# Mutating a minibinder against ribosomal protein bS20

The target is the bacterial small ribosomal subunit protein bS20.

Target sequence: MATKFSSAEKRHKQDEKRRVQNKKVKSSVRTAAKRVVVAAHAKDKDLAESTLKDMIKQIDTAARKGIIKKNAAARKKSRMQRLVNVLGA

Starting binder: SARAALDRLEFIRDAFELDVEFFREDYESSEHPEEDAKKLLEDLFEARDKLVKTVKEIREEVDSQ

Co-folded model of the target and the binder:
């Protein structure tokens, strides 16, 4: 049996796949940001700095792809950077 | 101990601030945000501000000892 989906069904499936992938990217950024918070509260400056670099890399990529708005990315980077900077004080 | 409790509270504050910012981003990116979600976001901002203030006051009290 070779029943084809309608054009509307194809677009819906492609839209849903994009939504799921974007949700996965957002979840990965959230996890990376949480690792910064955990490392900072563990007072592990080296780990906090390395997790911060990883979070910045991921959120910048997400912002470039339009998955996270650029101003939202800037706010999250600033907050996480400030959290790590307290360890140096 | 008071110091250990404070450390835990500061972690909770930072984790909550992070969650509020992700909720804000989800709300701002919604094409058709619900009215209940707007009210929830406003309440979350208020709760965040109160938590930040309370943790700061506790930190100052603990540090004064």
């Amino acid at each position: 049996m070779a029943t084809k989906f309608s054009s509307a069904e194809k677009r819906h499936k492609q839209d849903e796949k994009r939504r799921v992938q974007n949700k996965k990217v957002k979840s990965s950024v959230r996890t990376a940001a949480k690792r910064v918070v955990v490392a900072a509260h563990a007072k592990d400056k080296d780990l906090a700095e390395s997790t911060l670099k990883d979070m910045i890399k991921q959120i910048d990529t997400a912002a470039r792809k339009g998955i996270i708005k650029k101003n939202a990315a800037a706010r999250k980077k600033s907050r996480m950077q400030r959290l790590v900077n307290v360890l140096g004080a | 101990s008071a110091r250990a409790a404070l450390d835990r509270l500061e972690f909770i504050r930072d984790a909550f601030e992070l969650d509020v910012e992700f909720f804000r981003e989800d709300y701002e990116s919604s094409e058709h945000p619900e009215e209940d979600a707007k009210k929830l976001l406003e309440d979350l901002f208020e709760a965040r501000d109160k938590l930040v203030k309370t943790v700061k006051e506790i930190r100052e009290e603990v540090d004064s000892q």

All structures and effects described here are computed predictions, untested by experiment.

## The middle of the binder's first helix

Q: Does E21->W leave the binder's predicted affinity intact?

A: No, predicted affinity drops. Binder E21 forms a salt bridge with target R75, whereas tryptophan lies against target I59, I68, A72 and K76. The added nonpolar contact apparently fails to repay the lost charge pair. The starting sequence remains the working design.

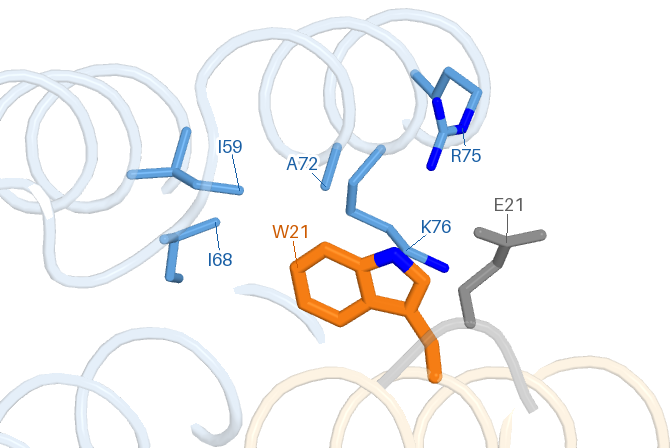
E21->W near target I59, I68, A72, R75 and K76, with the old side chain gray, the new one orange and target residues blue. Dashes in these pictures mark polar contacts in a single prediction; the text goes by what most predictions agree on, which may be fewer bonds.

Q: If I introduce E25->A and E28->I, does predicted binding go down?

A: Yes, it drops sharply in the model. Both glutamates only graze the target, around its K69, yet the mutant cannot be placed reliably. Losing two negative charges beside a basic surface may be responsible, though the contacts alone do not explain so large a loss.

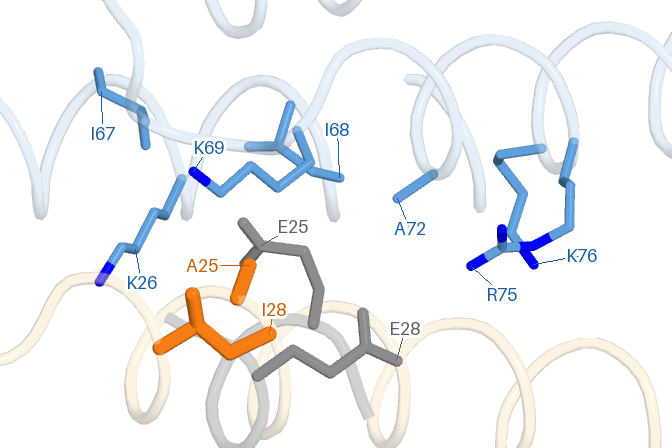
E25->A and E28->I near target K26, K69, R75 and K76.

Q: How would you characterise the effect of F22->Y on binding?

A: Neutral: predicted binding is essentially unaltered. Binder F22 rests on target V29, R30 and K76, and tyrosine on target K26 and R30, while binder L18 gains target V37 and M80. Either aromatic ring seems to serve, and F22 stays.

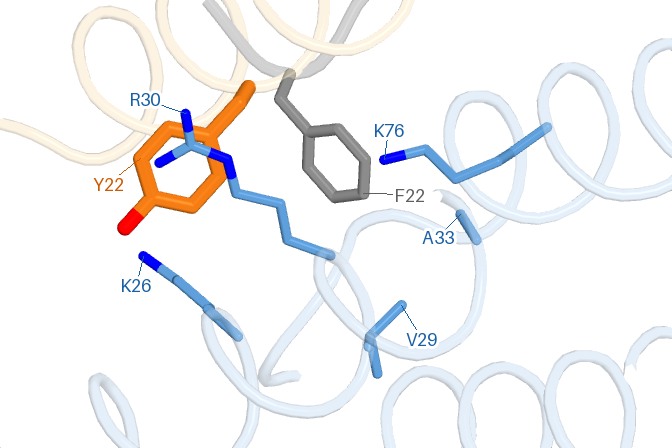
F22->Y beside target K26, V29, R30 and K76.

Q: Can L18->Y be regarded as beneficial for engaging the target?

A: No, it is predicted to be detrimental. Binder L18 sits against target A33 and K34, and with tyrosine the binding mode becomes uncertain. A larger, rigid ring with a polar tip probably fits poorly so close to the target helix.

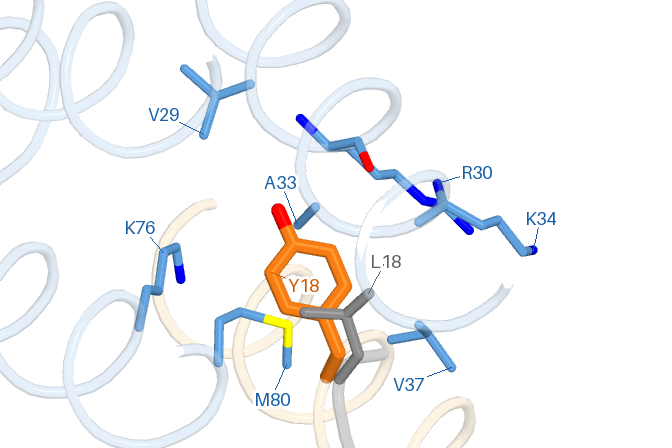
L18->Y among target A33, K34, V37 and M80.

Q: Does the mutant with F22->P and E25->W retain, exceed or fall short of the working design's binding?

A: It is predicted to fall far short. No dependable complex emerges. Proline removes the ring that covers target V29, R30 and K76 and may distort the binder's helix, while tryptophan replaces a lightly touching acid with bulk. Either could be responsible.

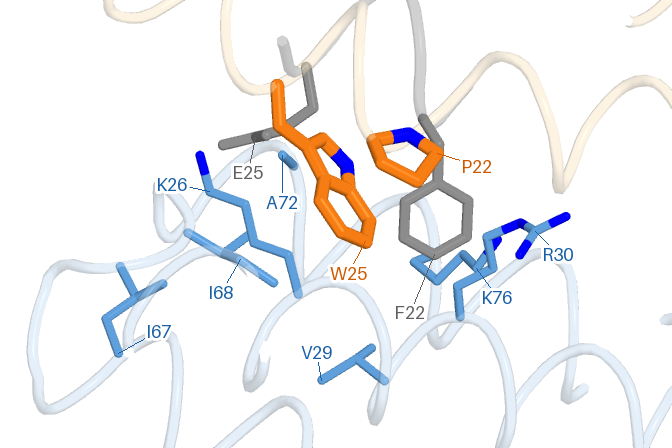
F22->P and E25->W near target V29, R30, I68 and K76.

## Along the target's helices

Q: Do F11->V and R24->L leave affinity intact?

A: Yes, predicted affinity is about the same. Binder F11 covers target V37, V38 and H41, while valine reaches only H41. Leucine removes a positive charge near target R75 but makes no lasting contact. Relief of that repulsion, or new contacts such as binder E21 pairing with target K76, may offset the lost packing. Neither mutation is kept.

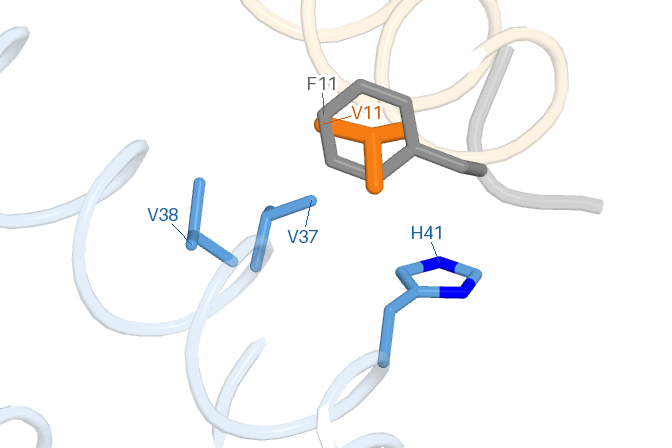
F11->V facing target V37, V38 and H41.

Q: If I introduce E21->D, does binding go down?

A: No, predicted binding goes up. The acid trades its salt bridge with target R75 for both a salt bridge and packing with target K76. One methylene shorter, aspartate seems to position the same charge better. D21 enters the working design.

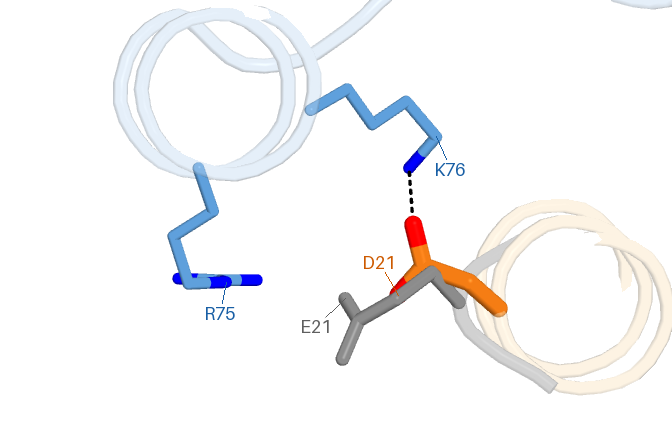
E21->D beside target R75 and K76.

Q: What is the effect of D7->E with E25->S on binding?

A: Favourable: predicted binding improves greatly. Binder position 7 just brushes target H41 before and after. Serine replaces the glancing contacts of E25 with hydrogen bonds to target R75 and K76, and binder D21 and R24 settle against target R75, although binder D19 loses its salt bridge to target R30. A small polar residue may let the helices approach more closely, but serine is not tested alone. Both mutations are carried forward.

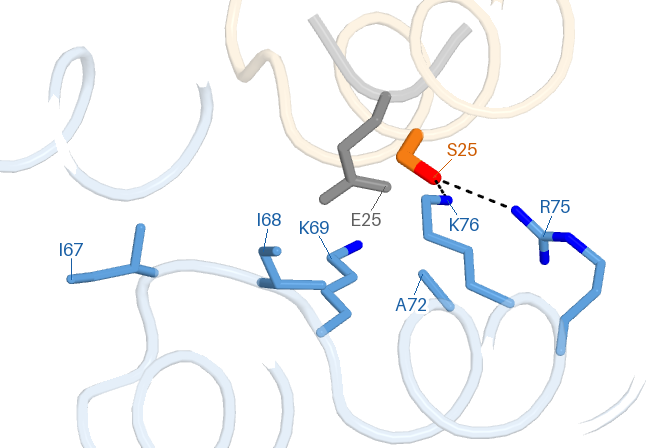
E25->S near target K69, A72, R75 and K76.

Q: Can S25->Y with D26->Y be regarded as beneficial?

A: No, the pair is predicted to be highly detrimental. It removes the serine bonded to target R75 and K76 and the acid paired with target K26, and the binder finds no convincing placement. Crowding by the rings and loss of charge are both plausible causes.

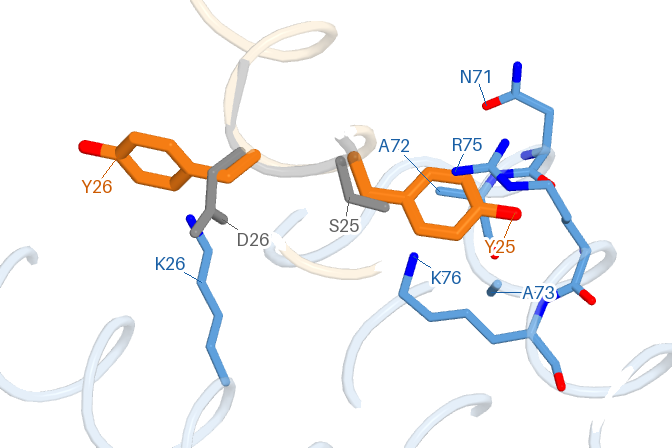
S25->Y and D26->Y, overlaid on the earlier design's pose, near target K26, A72, R75 and K76.

## Contacts from target V29 to H41

Q: Does the mutant with L18->Q and F22->D retain, exceed or fall short of the working design's binding?

A: Its predicted binding falls far short. Binder L18 and F22 together cover target V29, R30, A33, K34 and K76, and their polar replacements yield no trustworthy arrangement. Lysine and arginine have long hydrocarbon stems, so this patch probably needs nonpolar cover despite its positive charge.

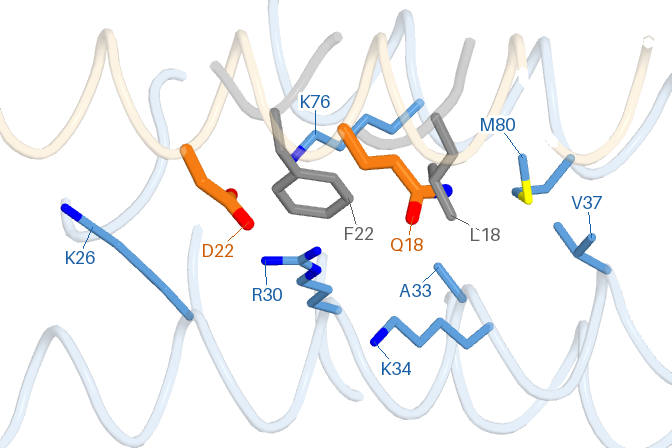
L18->Q and F22->D near target R30, A33, K34 and K76.

Q: Does F11->M leave affinity intact?

A: Yes, modelled affinity is intact. Methionine keeps the contact with target H41 and gives up target V37 and V38, suggesting that the ring's reach to those valines adds little. The working design keeps F11.

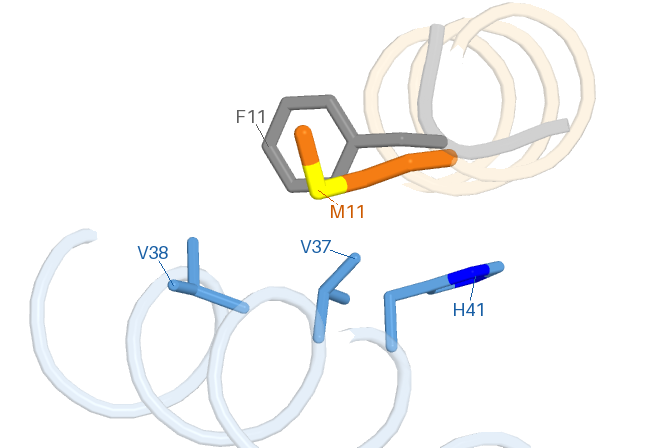
F11->M facing target V37, V38 and H41.

Q: If I introduce F11->L and S25->E, does binding go down?

A: Yes, predicted binding drops. Leucine preserves the contacts with target V37, V38 and H41. Glutamate leans on target A72 without serine's hydrogen bonds, and binder D21 and R24 no longer pack against target R75. The contacts point to position 25 as the likelier cause.

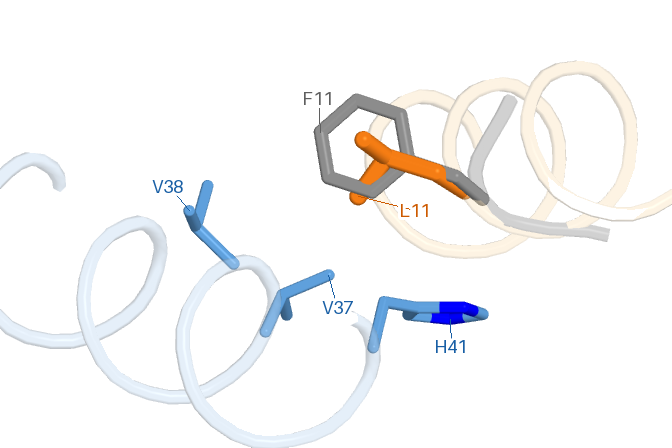
F11->L facing target V37, V38 and H41.

## The charged flanks and their neighbours

Q: How would you characterise the effect of S29->D with E34->S?

A: Favourable: computed binding improves. Binder S29 only skims target K26 and K69, whereas aspartate forms salt bridges with both. Binder position 34, in a loop, has no persistent target contact either way. The new charge pairs are the likely explanation, though they are not tested separately. Both mutations join the working design.

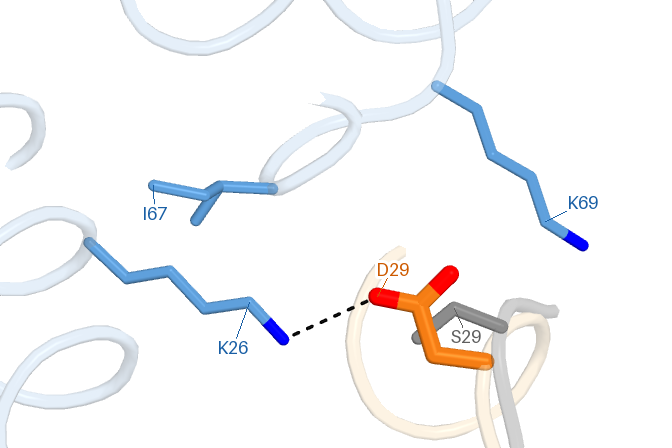
S29->D near target K26, I67 and K69.

Q: Can D19->E with D26->E be regarded as beneficial?

A: No, the pair is predicted to be inconsequential. In the working design, binder D19 again pairs with target R30, and glutamate adds target K34. Binder E26 turns a faint contact with target K26 into a salt bridge. The extra bridges bring no clear gain, perhaps because longer side chains cost more to hold still. Both aspartates stay.

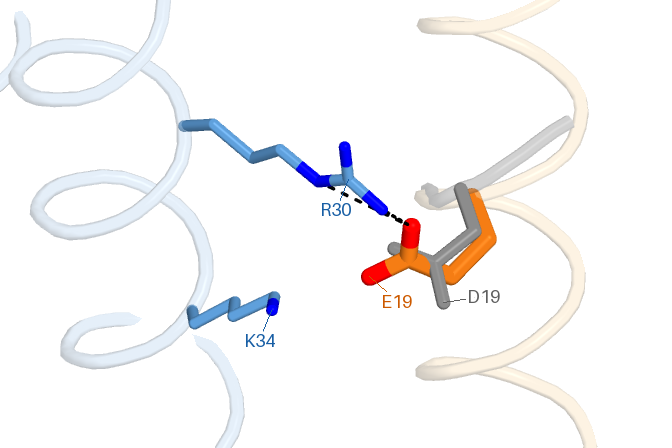
D19->E beside target R30 and K34.

Q: Does the mutant with D19->T and S25->E retain, exceed or fall short of the working design's binding?

A: It falls far short in the prediction. It removes the acid facing target R30 and the serine bonded to target R75 and K76, leaving the complex poorly defined. The earlier mutant containing S25->E suffers less, which hints that D19 matters too, although the backgrounds differ.

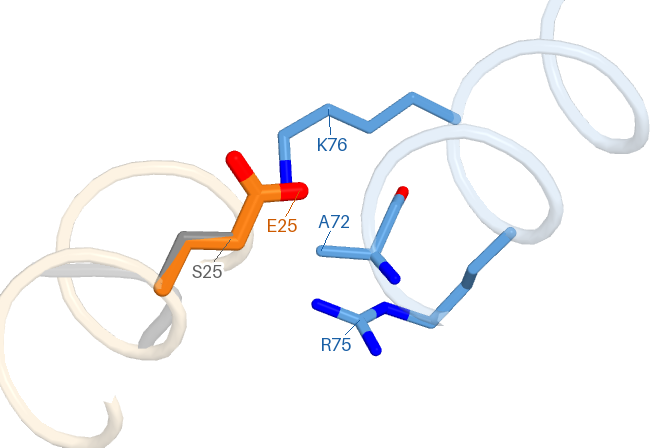
S25->E, overlaid on the earlier design's pose, near target A72, R75 and K76.

Q: Do D19->E and D21->W leave affinity intact?

A: No, expected affinity drops. Binder E19 bridges target R30 and K34, as it does in the earlier neutral pair. Tryptophan exchanges salt bridges with target R75 and K76 for packing against target I68, A72 and K76, and binder S25 loses its hydrogen bond to target R75. As with E21->W, bulk seems a poor substitute for an acid here.

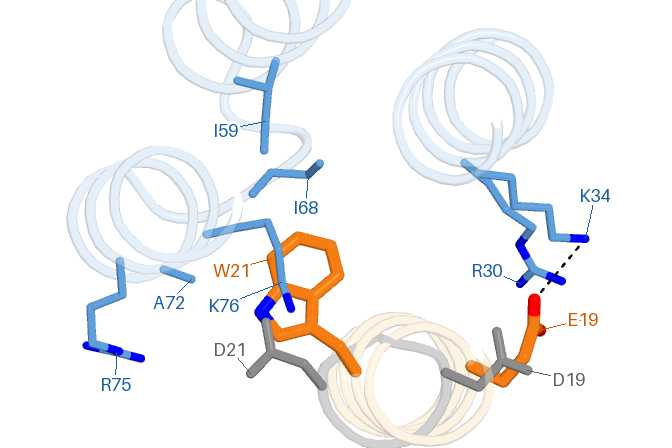
D19->E and D21->W near target R30, K34, I68, R75 and K76.

Q: If I introduce F11->Y and E17->A, does binding go down?

A: No, predicted binding holds steady. Tyrosine covers target V37, V38 and H41 as phenylalanine does, while alanine gives up the salt bridge to target R79. That bridge appears dispensable, unless tyrosine masks its loss. Neither mutation is adopted.

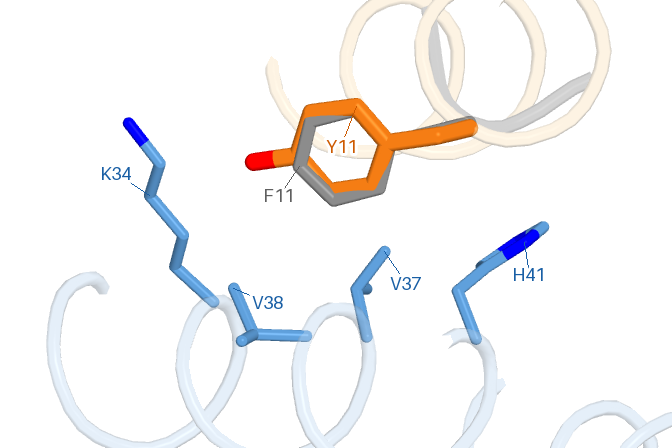
F11->Y near target K34, V37, V38 and H41.

Q: What is the effect of D19->W with R24->Q on binding?

A: Unfavourable: predicted binding suffers. Tryptophan loses the salt bridge to target R30 and finds no stable partner. Glutamine still lies against target R75, without arginine's repulsion. Binder D21 and E28 gain bridges to target R79 and R75 respectively, but binder D29 loses its bridge to target K69. Removing the acid at position 19 is a plausible cause, though it is not isolated.

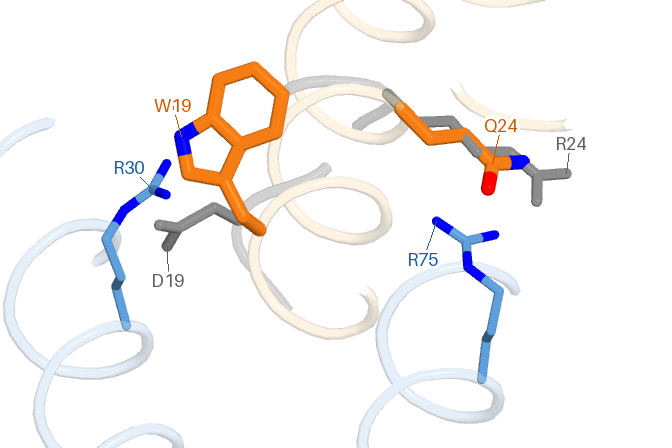
D19->W and R24->Q near target R30 and R75.

## The whole interface

The best design carries D7->E, E21->D, E25->S, S29->D and E34->S, and is predicted to bind far better than the start.

Its sequence: SARAALERLEFIRDAFELDVDFFRSDYEDSEHPSEDAKKLLEDLFEARDKLVKTVKEIREEVDSQ

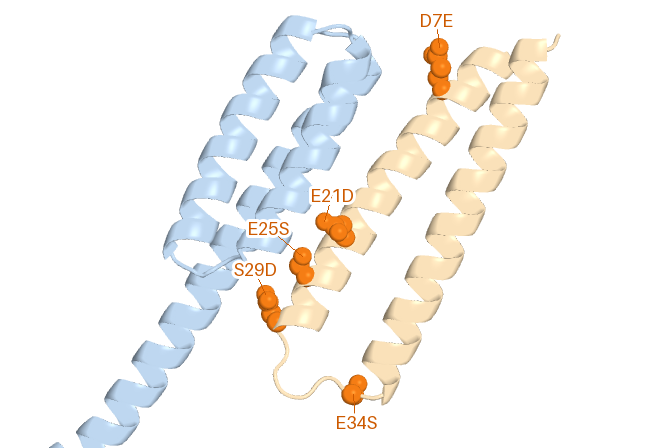
The final complex, with the target pale blue, the binder pale orange and side chains that differ from the start as orange spheres.

The predictions favor a binder helix with a nonpolar centre and acidic flanks. Binder L18 covers target A33 and K34, and an aromatic ring at binder position 22 lies over target R30. Around them, the preferred residues are aspartate at 21 and a small hydrogen-bonding serine at 25 for target R75 and K76, aspartate at 29 for target K26 and K69, and either acid at 19 for target R30. Binder position 11, beside target H41, accepts several hydrophobic or aromatic side chains.

The predictions disfavor tyrosine at binder position 18 and tryptophan at 21. On the less direct evidence of paired mutations, they also argue against making the centre polar, putting proline at 22, placing long or bulky residues at 25, and removing the acid at 19.